Fitting an antibody to the Veg protein

How can an antibody bind a surface that mixes charged side chains with exposed hydrophobic ones? This site on Veg, a protein from Bacillota, presents an arginine-rich strand, a patch of aromatic and aliphatic residues, and a helix bearing an aspartate. Covering hydrophobic groups is generally favorable, but a charge taken out of water needs a partner in return.

The target sequence is: MAVEKHTTVEDIKHHLEENVGRKVFIRAHKGRRRYLETEGVLVQTYPKLFVVNLDQSNAVRRRSYTYADVLTENVEVTIDNQRVGFN

The starting antibody Fv is: VH: EVKLEESGGGLVQPGGSMKLSCAASGFTFELAEMDWVRQSPEKGLEWVAEIENDLDEPAIHYAESVKGRFTVSRDDSKSSVYLQMNSLRAEDTGIYYCSGYLYFYWGQGTLVTVSA VL: QVVLTQSPGIMSASPGEKVTITCSASSSLWNVYWFQQKPGTSPKLWIYSTSFLESGVPARFRGSGSGTSYSLTISRMEAEDAATYYCQQNDDYPYTFGGGTKLEIK

Predicted starting complex, target first:
């Protein structure tokens, strides 16, 4: 019987750890009716969260996100046209 | 290990001013968004403000109760954020915490007492 | 502005008892965070993104919920779990906290 692969927080963390310094697309929800969608660079990973520099308007904005948010799709991260946590 | 430490609290009269500092030390992250949260027996935990890290003109968000009276600023070269509090009222009395990295890190708090 | 209503405000539980604390939101949220606070200390992040335990949090704790209804559950109360628990939404400005639930050991 085929078993579906279930992405874990650790899978997402590992994927991001291997891609520090890479260009990312971020789509992050803020409230029910709003979201942020922008490009940026993955700056650093930490045990529960990662930090990105996002290109917004006239500045670079530094934001934190959890790997849990990527798993639950509250934050969508795309590297090389592949969404982190999807295959 | 990241450590956050607030300072600058104390006793102040109504209508007075006070500036709080929050310094990050230890294993250094460049600060991302940082928040001020206060606590009193009457209101419990109350979010005060958030400053984002936008290197030129950081976005700042305030609770309605402090808007126009409080100003947040940051100095990334010192790994610090500040809360300038003006026109203080008795209801501003409480312990003021800084918190960062989606509330994974908290300082120990600094007490602000606004009393005649 | 999203209002978070915690229930109960105060409760006691005997060791080994199941504890459930609720947090109701006035509008739908993506997530809630839970904080534990003991007297004389700063709040500690306890559960983030609704259901994920912070490091060092015992496995007897569980977070769950969606939309406007969220809960923190302790499967078997321990004396060290006596504390005040706050839920928070940081989904939309202004961020808001629940009023807190004081959990006492019996």
């Amino acid at each position: 019987m085929a078993v579906e692969k279930h992405t874990t927080v650790e899978d997402i963390k590992h994927h991001l750890e291997e891609n520090v310094g890479r260009k990312v697309f971020i789509r992050a929800h803020k409230g029910r009716r709003r979201y942020l969608e922008t490009e940026g660079v993955l700056v650093q990973t930490y045990p529960k969260l990662f930090v990105v520099n996002l290109d917004q308007s006239n500045a670079v904005r530094r934001r934190s996100y959890t790997y849990a948010d990527v798993l639950t799709e509250n934050v969508e991260v795309t590297i090389d046209n592949q969404r982190v946590g999807f295959n | 290990e990241v450590k956050l430490e607030e300072s600058g609290g104390g006793l102040v009269q109504p209508g007075g001013s006070m500036k709080l500092s929050c310094a990050a030390s230890g294993f250094t992250f460049e600060l991302a968004e940082m928040d001020w949260v206060r606590q009193s027996p009457e209101k419990g935990l109350e979010w005060v403000a958030e400053i984002e890290n936008d290197l030129d003109e950081p976005a700042i968000h305030y609770a309605e109760s402090v808007k126009g009276r409080f100003t947040v600023s940051r100095d990334d070269s010192k790994s610090s954020v500040y809360l300038q509090m003006n026109s203080l009222r008795a209801e501003d009395t409480g312990i003021y915490y800084c918190s960062g990295y989606l509330y994974f890190y908290w300082g120990q708090g600094t007490l602000v007492t606004v009393s005649a | 502005q999203v209002v978070l209503t915690q229930s109960p405000g105060i409760m006691s539980a005997s060791p080994g008892e199941k504890v459930t604390i609720t947090c109701s939101a006035s509008s739908s949220l993506w997530n809630v965070y839970w904080f534990q606070q003991k007297p004389g200390t700063s709040p500690k992040l306890w559960i983030y993104s609704t259901s994920f335990l912070e490091s060092g949090v015992p496995a007897r704790f569980r977070g769950s919920g969606s939309g406007t209804s969220y809960s923190l559950t302790i499967s078997r109360m321990e004396a060290e779990d006596a504390a005040t628990y706050y839920c928070q939404q940081n989904d939309d400005y202004p961020y808001t906290f629940g009023g807190g639930t004081k959990l006492e050991i019996k």

All structures and binding outcomes here are computed predictions, not measurements. H: and L: mark the antibody's heavy and light chains, and residues without a prefix belong to Veg. Numbering is sequential along each chain. Each variant is built on and compared with the baseline, the best design so far.

What does H:A32S/H:Y101L/L:D92E do to the starting design? H:A32 has no lasting contact, H:Y101 in CDR-H3 rests on L49, and L:D92 in CDR-L3 touches G31 and forms a salt bridge with R34.

Predicted binding is about the same, so the baseline stays. H:L101 reaches Y46 as well as L49, H:S32 remains unengaged, and L:E92 only grazes R32. A heavy-chain gain may be offsetting a light-chain loss.

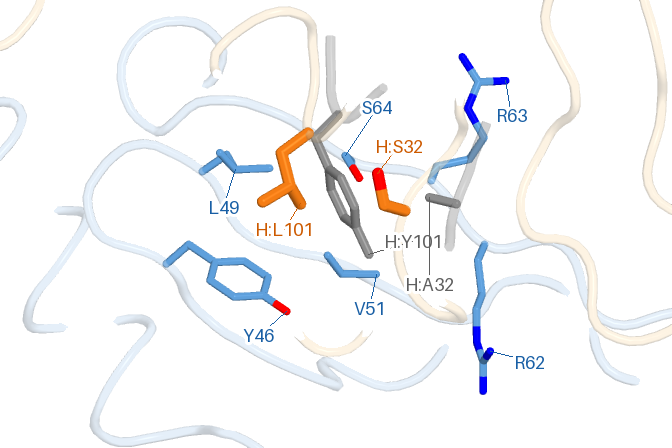
H:Y101L and H:A32S near Y46, L49 and S64, with old side chains gray, new ones orange and target residues blue. In every panel, a dashed line is a polar contact in that particular model; some don't hold up in repeat predictions, and the text doesn't count them.

How does H:Y101F/L:N31Q fare? The first replacement removes the hydroxyl from the ring against L49, and the second lengthens a CDR-L1 amide that just reaches D69 and N74.

This variant is a better predicted binder and becomes the baseline. H:F101 contacts Y46, L49 and V51, while L:Q31 remains marginal. A nonpolar ring plausibly suits this hydrophobic patch, though the two replacements cannot be judged separately.

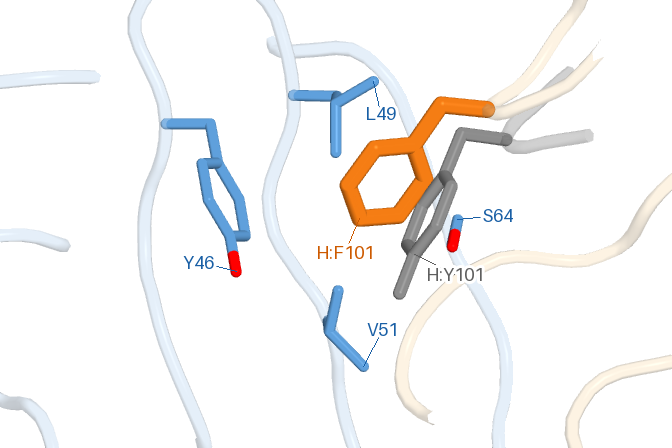
H:Y101F beside Y46, L49 and V51.

What follows from H:L31F/L:D92E? H:L31 in CDR-H1 lies against Q44, Y46, V51 and R62, and L:D92 now pairs with R32.

Predicted affinity is essentially unchanged, and neither replacement is kept. H:F31 adds V43 and a backbone hydrogen bond to S64, but L:E92 gives up the salt bridge. The effects may cancel.

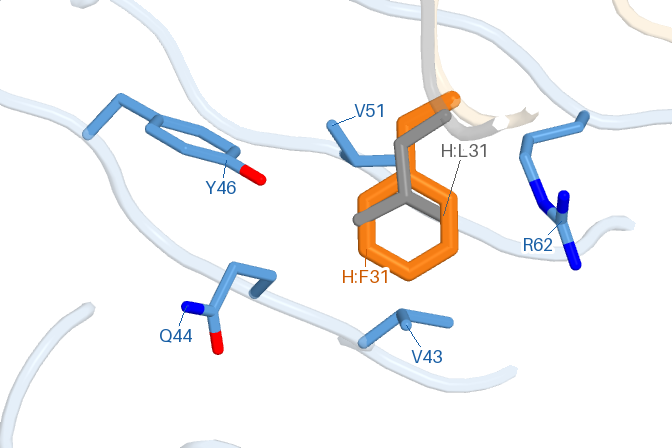
H:L31F among V43, Q44, Y46, V51 and R62.

Where does H:D54E/L:S27Q/L:W30D land? H:D54 in CDR-H2 pairs with R61 and hydrogen bonds to the R62 backbone. In CDR-L1, L:S27 brushes R32 and L:W30 leans on H29.

It scores about level with the baseline, which stays. H:E54 bridges to both R61 and R63, L:Q27 has no stable partner, and L:D30 only skims H29 and its surroundings. Added charge pairing may compensate for the missing ring.

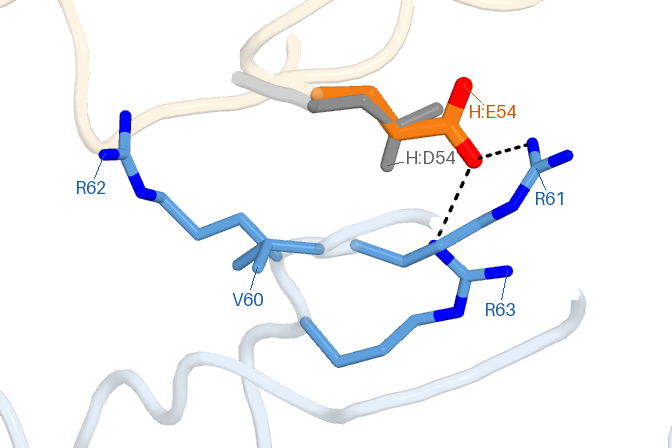
H:D54E alongside R61, R62 and R63.

What is the effect of H:T28P/L:N90K/L:D92E? H:T28 in CDR-H1 grazes Y46, L:N90 in CDR-L3 holds no contact, and L:D92 pairs with R32.

Predicted binding is stronger, and all three replacements enter the baseline. H:P28 settles against Y46, L:K90 finds no partner, and L:E92 loses the salt bridge. Elsewhere, H:L102 meets L49, and hydrogen bonds form from L:W30 to the T72 backbone and from L:Q31 to D69. The gain could come from proline packing or from a small shift of the whole interface.

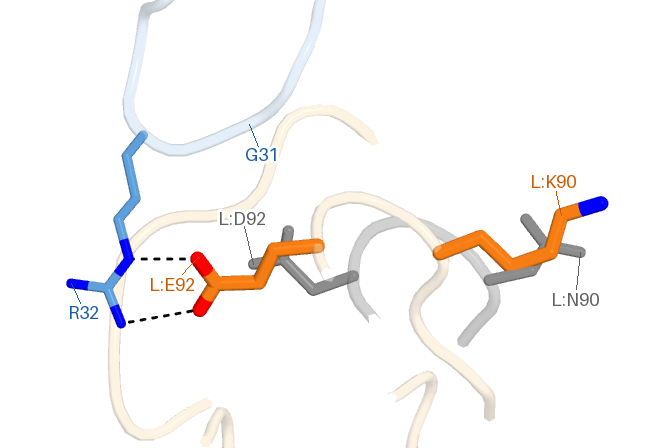
L:D92E and L:N90K with G31 and R32.

How does H:L55I/H:D56N/L:Q31N compare? In CDR-H2, H:L55 rests on R62 and H:D56 is unengaged. L:Q31 now hydrogen bonds to D69 and T72 and touches N74.

It is a poorer predicted binder and is set aside. H:I55 gains packing and a backbone hydrogen bond with V60, which H:N56 brushes, but L:N31 scarcely reaches the glutamine's partners. An amide shorter by one methylene is probably too short for those bonds.

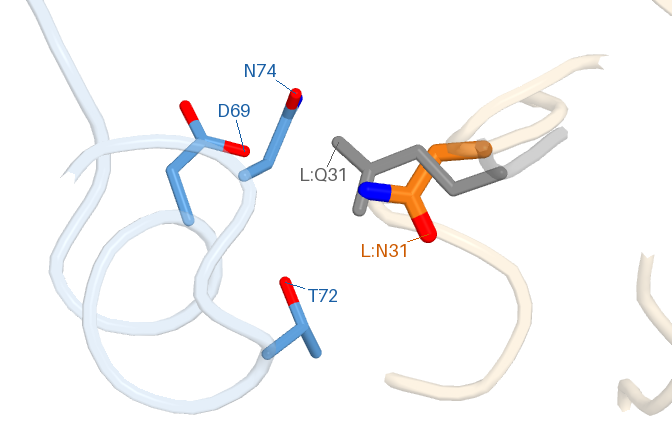
L:Q31N facing D69, T72 and N74.

What happens with L:Y48R/L:F52M? The framework residue L:Y48 covers T66 and A68, and L:F52 in CDR-L2 covers V9, A68 and L71.

Predicted affinity is far lower, so both rings stay. L:R48 still touches T66 and A68, but L:M52 loses V9, and the salt bridge from L:E54 to K48 disappears. Flexible chains likely cover this surface less well than rings, and arginine may be unwelcome near K48.

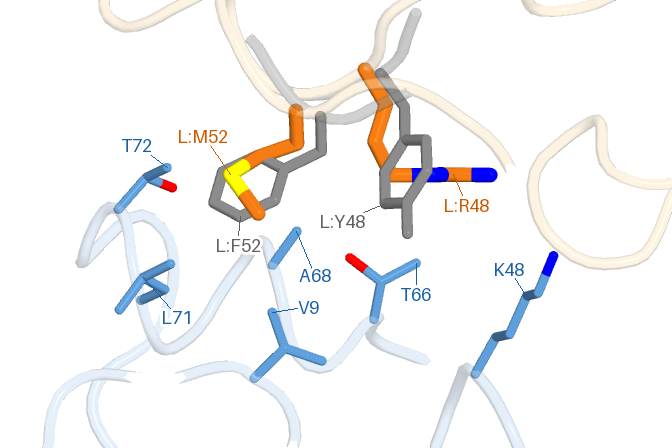
L:F52M and L:Y48R with V9, K48, T66, A68 and L71.

What should be expected of H:A59L/H:F101N/H:L102E? H:A59 in CDR-H2 just reaches R61. In CDR-H3, H:F101 sits on Y46 and L49, and H:L102 on L49, S64 and Y65.

The variant scores far below the baseline and is dropped. H:L59 does lie against R61, but H:N101 loses Y46 and H:E102 retains only a faint contact with S64. Polar groups over a hydrophobic patch probably shed water with little in return.

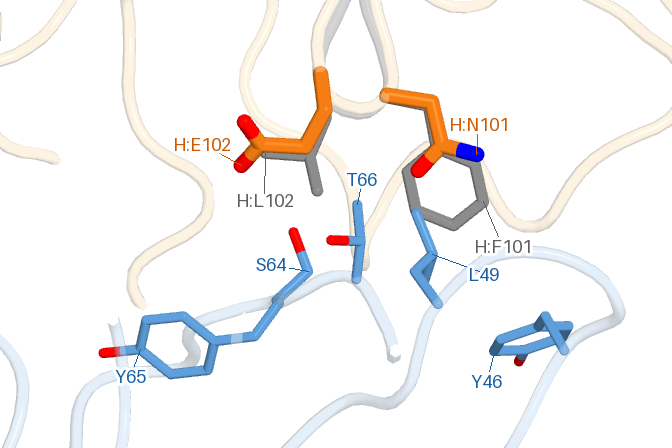
H:L102E and H:F101N near Y46, L49, S64 and Y65.

Does H:P28T/L:E92D/L:Y95F change the prediction? It restores two starting residues and removes a CDR-L3 hydroxyl. Beforehand, H:P28 rests on Y46, L:E92 grazes R32, and L:Y95 has no persistent contact.

The set is predicted to be tolerated, without gain, and is not adopted. H:T28 hydrogen bonds to Y46, L:D92 regains R32 as a salt-bridge partner, and L:F95 stays unengaged. Neither the proline nor the glutamate therefore seems essential to the earlier improvement.

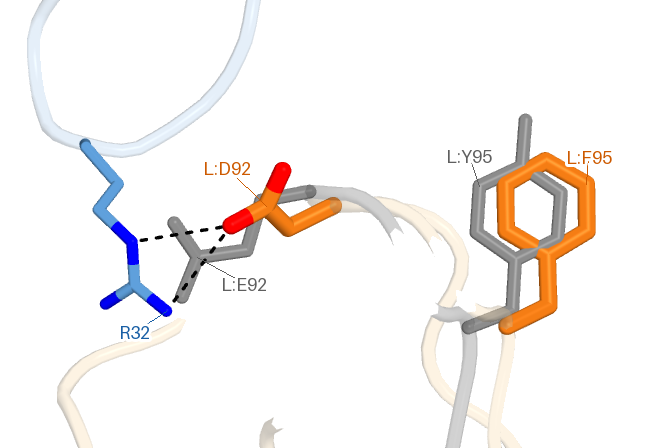
L:E92D and L:Y95F with R32.

How does the design respond to H:P58G/L:Y33F/L:S49K? H:P58 in CDR-H2 has no stable contact, L:Y33 in CDR-L1 brushes D69, and L:S49 in CDR-L2 hydrogen bonds to D69.

Predicted binding is far weaker, and the baseline holds. The antibody cannot be placed reliably, so no contacts explain the result. Lysine might seem a natural partner for D69, but it may not fit here, and glycine may also loosen CDR-H2.

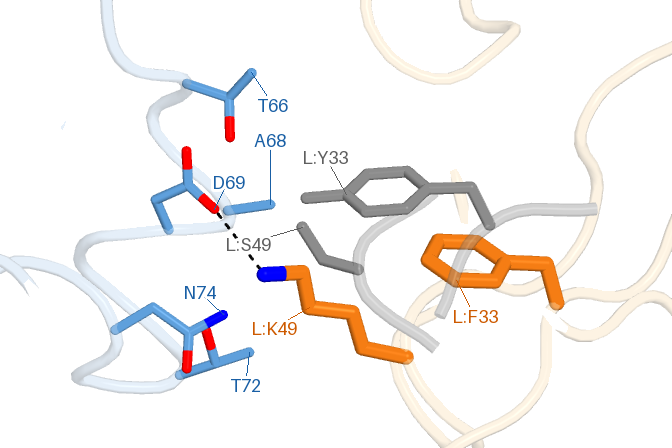
L:S49K and L:Y33F near A68, D69 and T72.

What comes of H:D54E/H:L102S? H:D54 engages R61 and the R62 backbone, while H:L102 lies across L49, S64 and Y65.

The pair is predicted to be damaging and is discarded. H:E54 keeps the R61 salt bridge without the backbone bond, and H:S102 hardly reaches L49 and S64. Since H:D54E is tolerated in an earlier combination, lost leucine packing is the likelier cause.

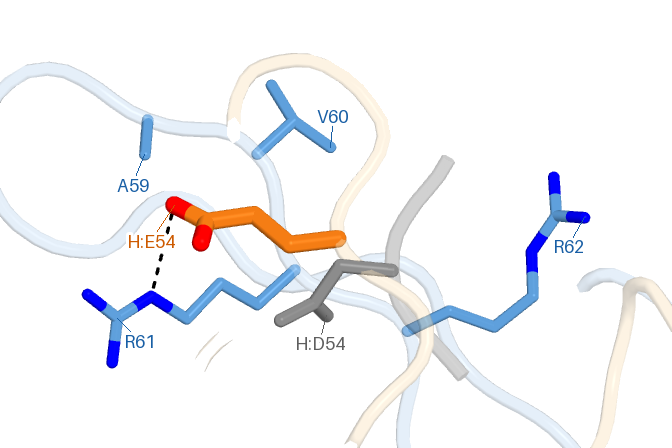
H:D54E beside V60, R61 and R62.

Which way does H:L55Y/L:W30N move the design? H:L55 touches R62. L:W30 by now contacts H29, E73 and N74 and hydrogen bonds to the T72 backbone.

This is a much poorer predicted binder and is not kept. H:Y55 engages V60 and R62, but L:N30 offers only a hydrogen bond to N74, and H:D54 loses its bond to the R62 backbone. The earlier tolerance of L:W30D comes from a baseline where the ring does less, so the tryptophan may matter more now, or the tyrosine may share the cost.

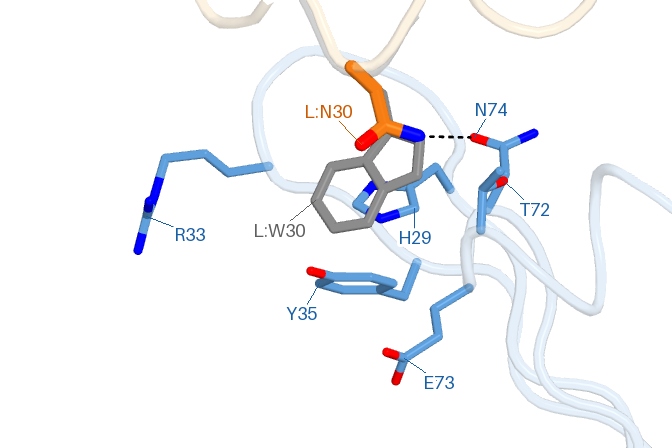
L:W30N among H29, T72, E73 and N74.

What does H:L31F/L:E54D bring? H:L31 contacts Y46 and R62, with a backbone hydrogen bond to S64, and L:E54 in CDR-L2 pairs with K48.

Predicted affinity is higher, making this the baseline. H:F31 preserves the leucine's contacts and adds V43 and V51, while L:D54 keeps the salt bridge. Fuller coverage of the hydrophobic patch is a plausible reason. However, H:L31F gives no net gain in its earlier pairing, so the background or the accompanying replacement probably matters too.

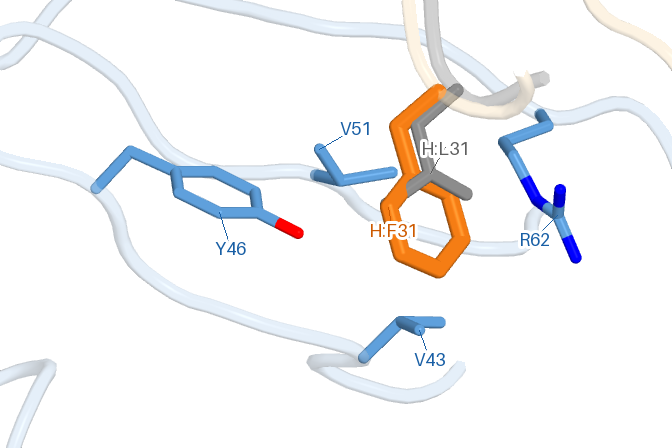
H:L31F with V43, Y46, V51 and R62.

How does H:P28V/H:F104Y/L:D54I turn out? H:P28 lies on Y46, H:F104 in CDR-H3 lies on K48 and T66, and L:D54 pairs with K48.

It scores far below the baseline, which is retained. H:Y104 keeps the ring's contacts, but H:V28 only skims Y46 and L:I54 disengages. Depriving a covered lysine of its acidic partner is probably costly, although the other replacements may contribute.

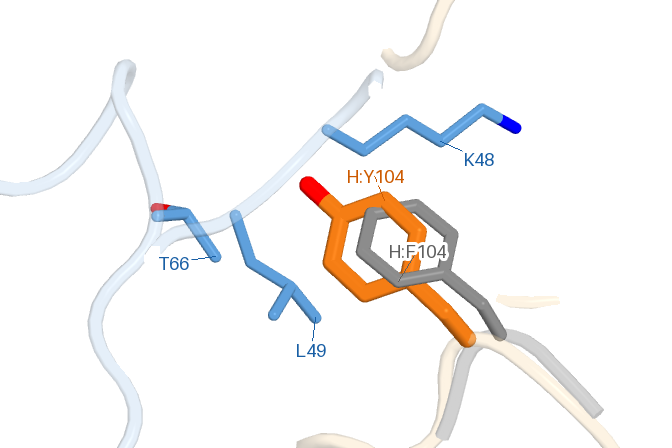
H:F104Y next to K48, L49 and T66.

What if two side chains are shortened, as in H:E52D/L:Q31N? H:E52 in CDR-H2 rests against R63, and L:Q31 bonds to D69 and T72 while touching N74.

Predicted binding is weaker, and the longer residues stay. H:D52 forms a salt bridge with R63, but L:N31 holds only T72. Both variants carrying L:Q31N lose ground, which suggests that glutamine's reach matters.

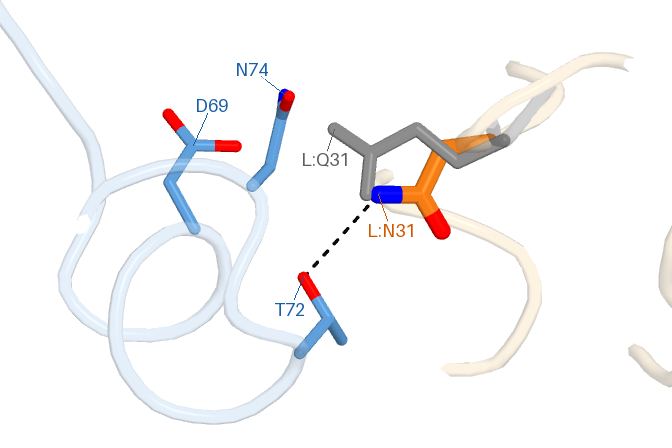
L:Q31N with D69, T72 and N74.

What results from H:D54S/L:S49W? H:D54 pairs with R61 and R63 and bonds to the R62 backbone. L:S49 lightly touches T66, A68, D69 and T72.

The combination is predicted to be severely damaging and is rejected. No dependable bound arrangement emerges, leaving the cause uncertain. Tryptophan may crowd the helix, while serine removes a charge facing the arginines.

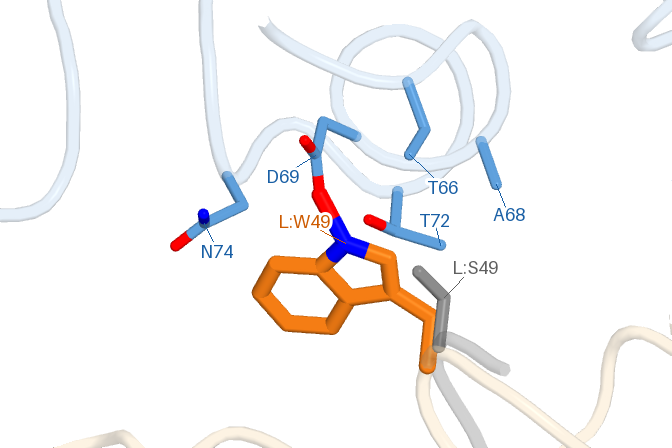
L:S49W near T66, A68, D69 and T72.

How does H:N53D/L:S49T perform? H:N53 in CDR-H2 lies against R62, and L:S49 has the same light contacts around the helix.

Predicted affinity is lower, so the baseline stands. H:D53 gains a salt bridge with R62 and L:T49 presses on A68 and T72, but H:D54 loses its hold on R61. The new contacts may come at the expense of more useful ones.

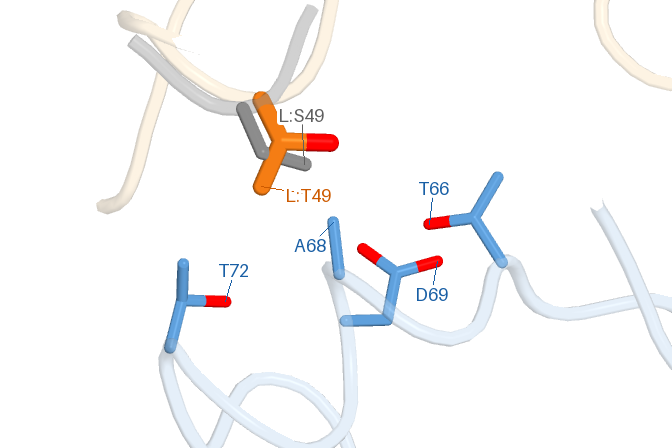
L:S49T beside T66, A68, D69 and T72.

The best design overall carries H:T28P/H:L31F/H:Y101F/L:N31Q/L:E54D/L:N90K/L:D92E. Its predicted binding is far stronger than that of the start, and its interface is modelled with confidence.

Its sequence is: VH: EVKLEESGGGLVQPGGSMKLSCAASGFPFEFAEMDWVRQSPEKGLEWVAEIENDLDEPAIHYAESVKGRFTVSRDDSKSSVYLQMNSLRAEDTGIYYCSGFLYFYWGQGTLVTVSA VL: QVVLTQSPGIMSASPGEKVTITCSASSSLWQVYWFQQKPGTSPKLWIYSTSFLDSGVPARFRGSGSGTSYSLTISRMEAEDAATYYCQQKDEYPYTFGGGTKLEIK

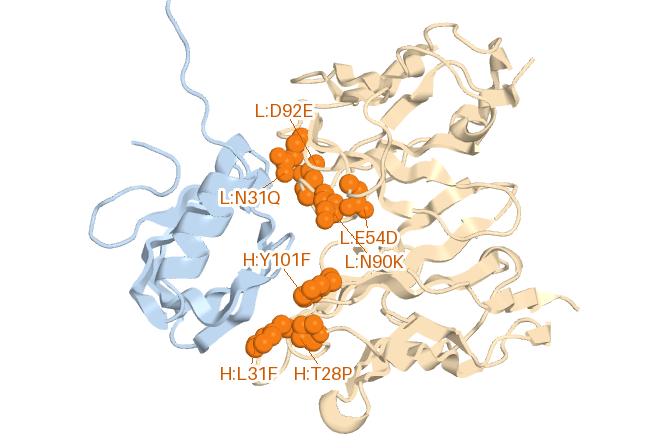
The final complex, with Veg pale blue, the antibody pale orange and side chains that differ from the start as orange spheres.

Against this target, the predictions favor hydrophobic packing flanked by matched polar groups. H:F31, H:F101 and H:L102 cover the patch formed by V43, Y46, L49, V51 and Y65, and either proline or threonine seems acceptable at H:28 on its edge. Aromatic rings also appear preferred at H:104 over K48 and T66, at L:48 and L:52 around A68, and, less certainly, at L:30 beside H29.

The favored polar residues are an acid at H:54 for R61 and R63, an acid at L:54 for K48, and glutamine at L:31 to reach D69 and T72. The predictions argue against polar residues at H:101 and H:102, anything larger than serine at L:49, and removal of those acids. Because the replacements come in groups, each preference is an inference, and a new salt bridge does not by itself assure stronger predicted binding.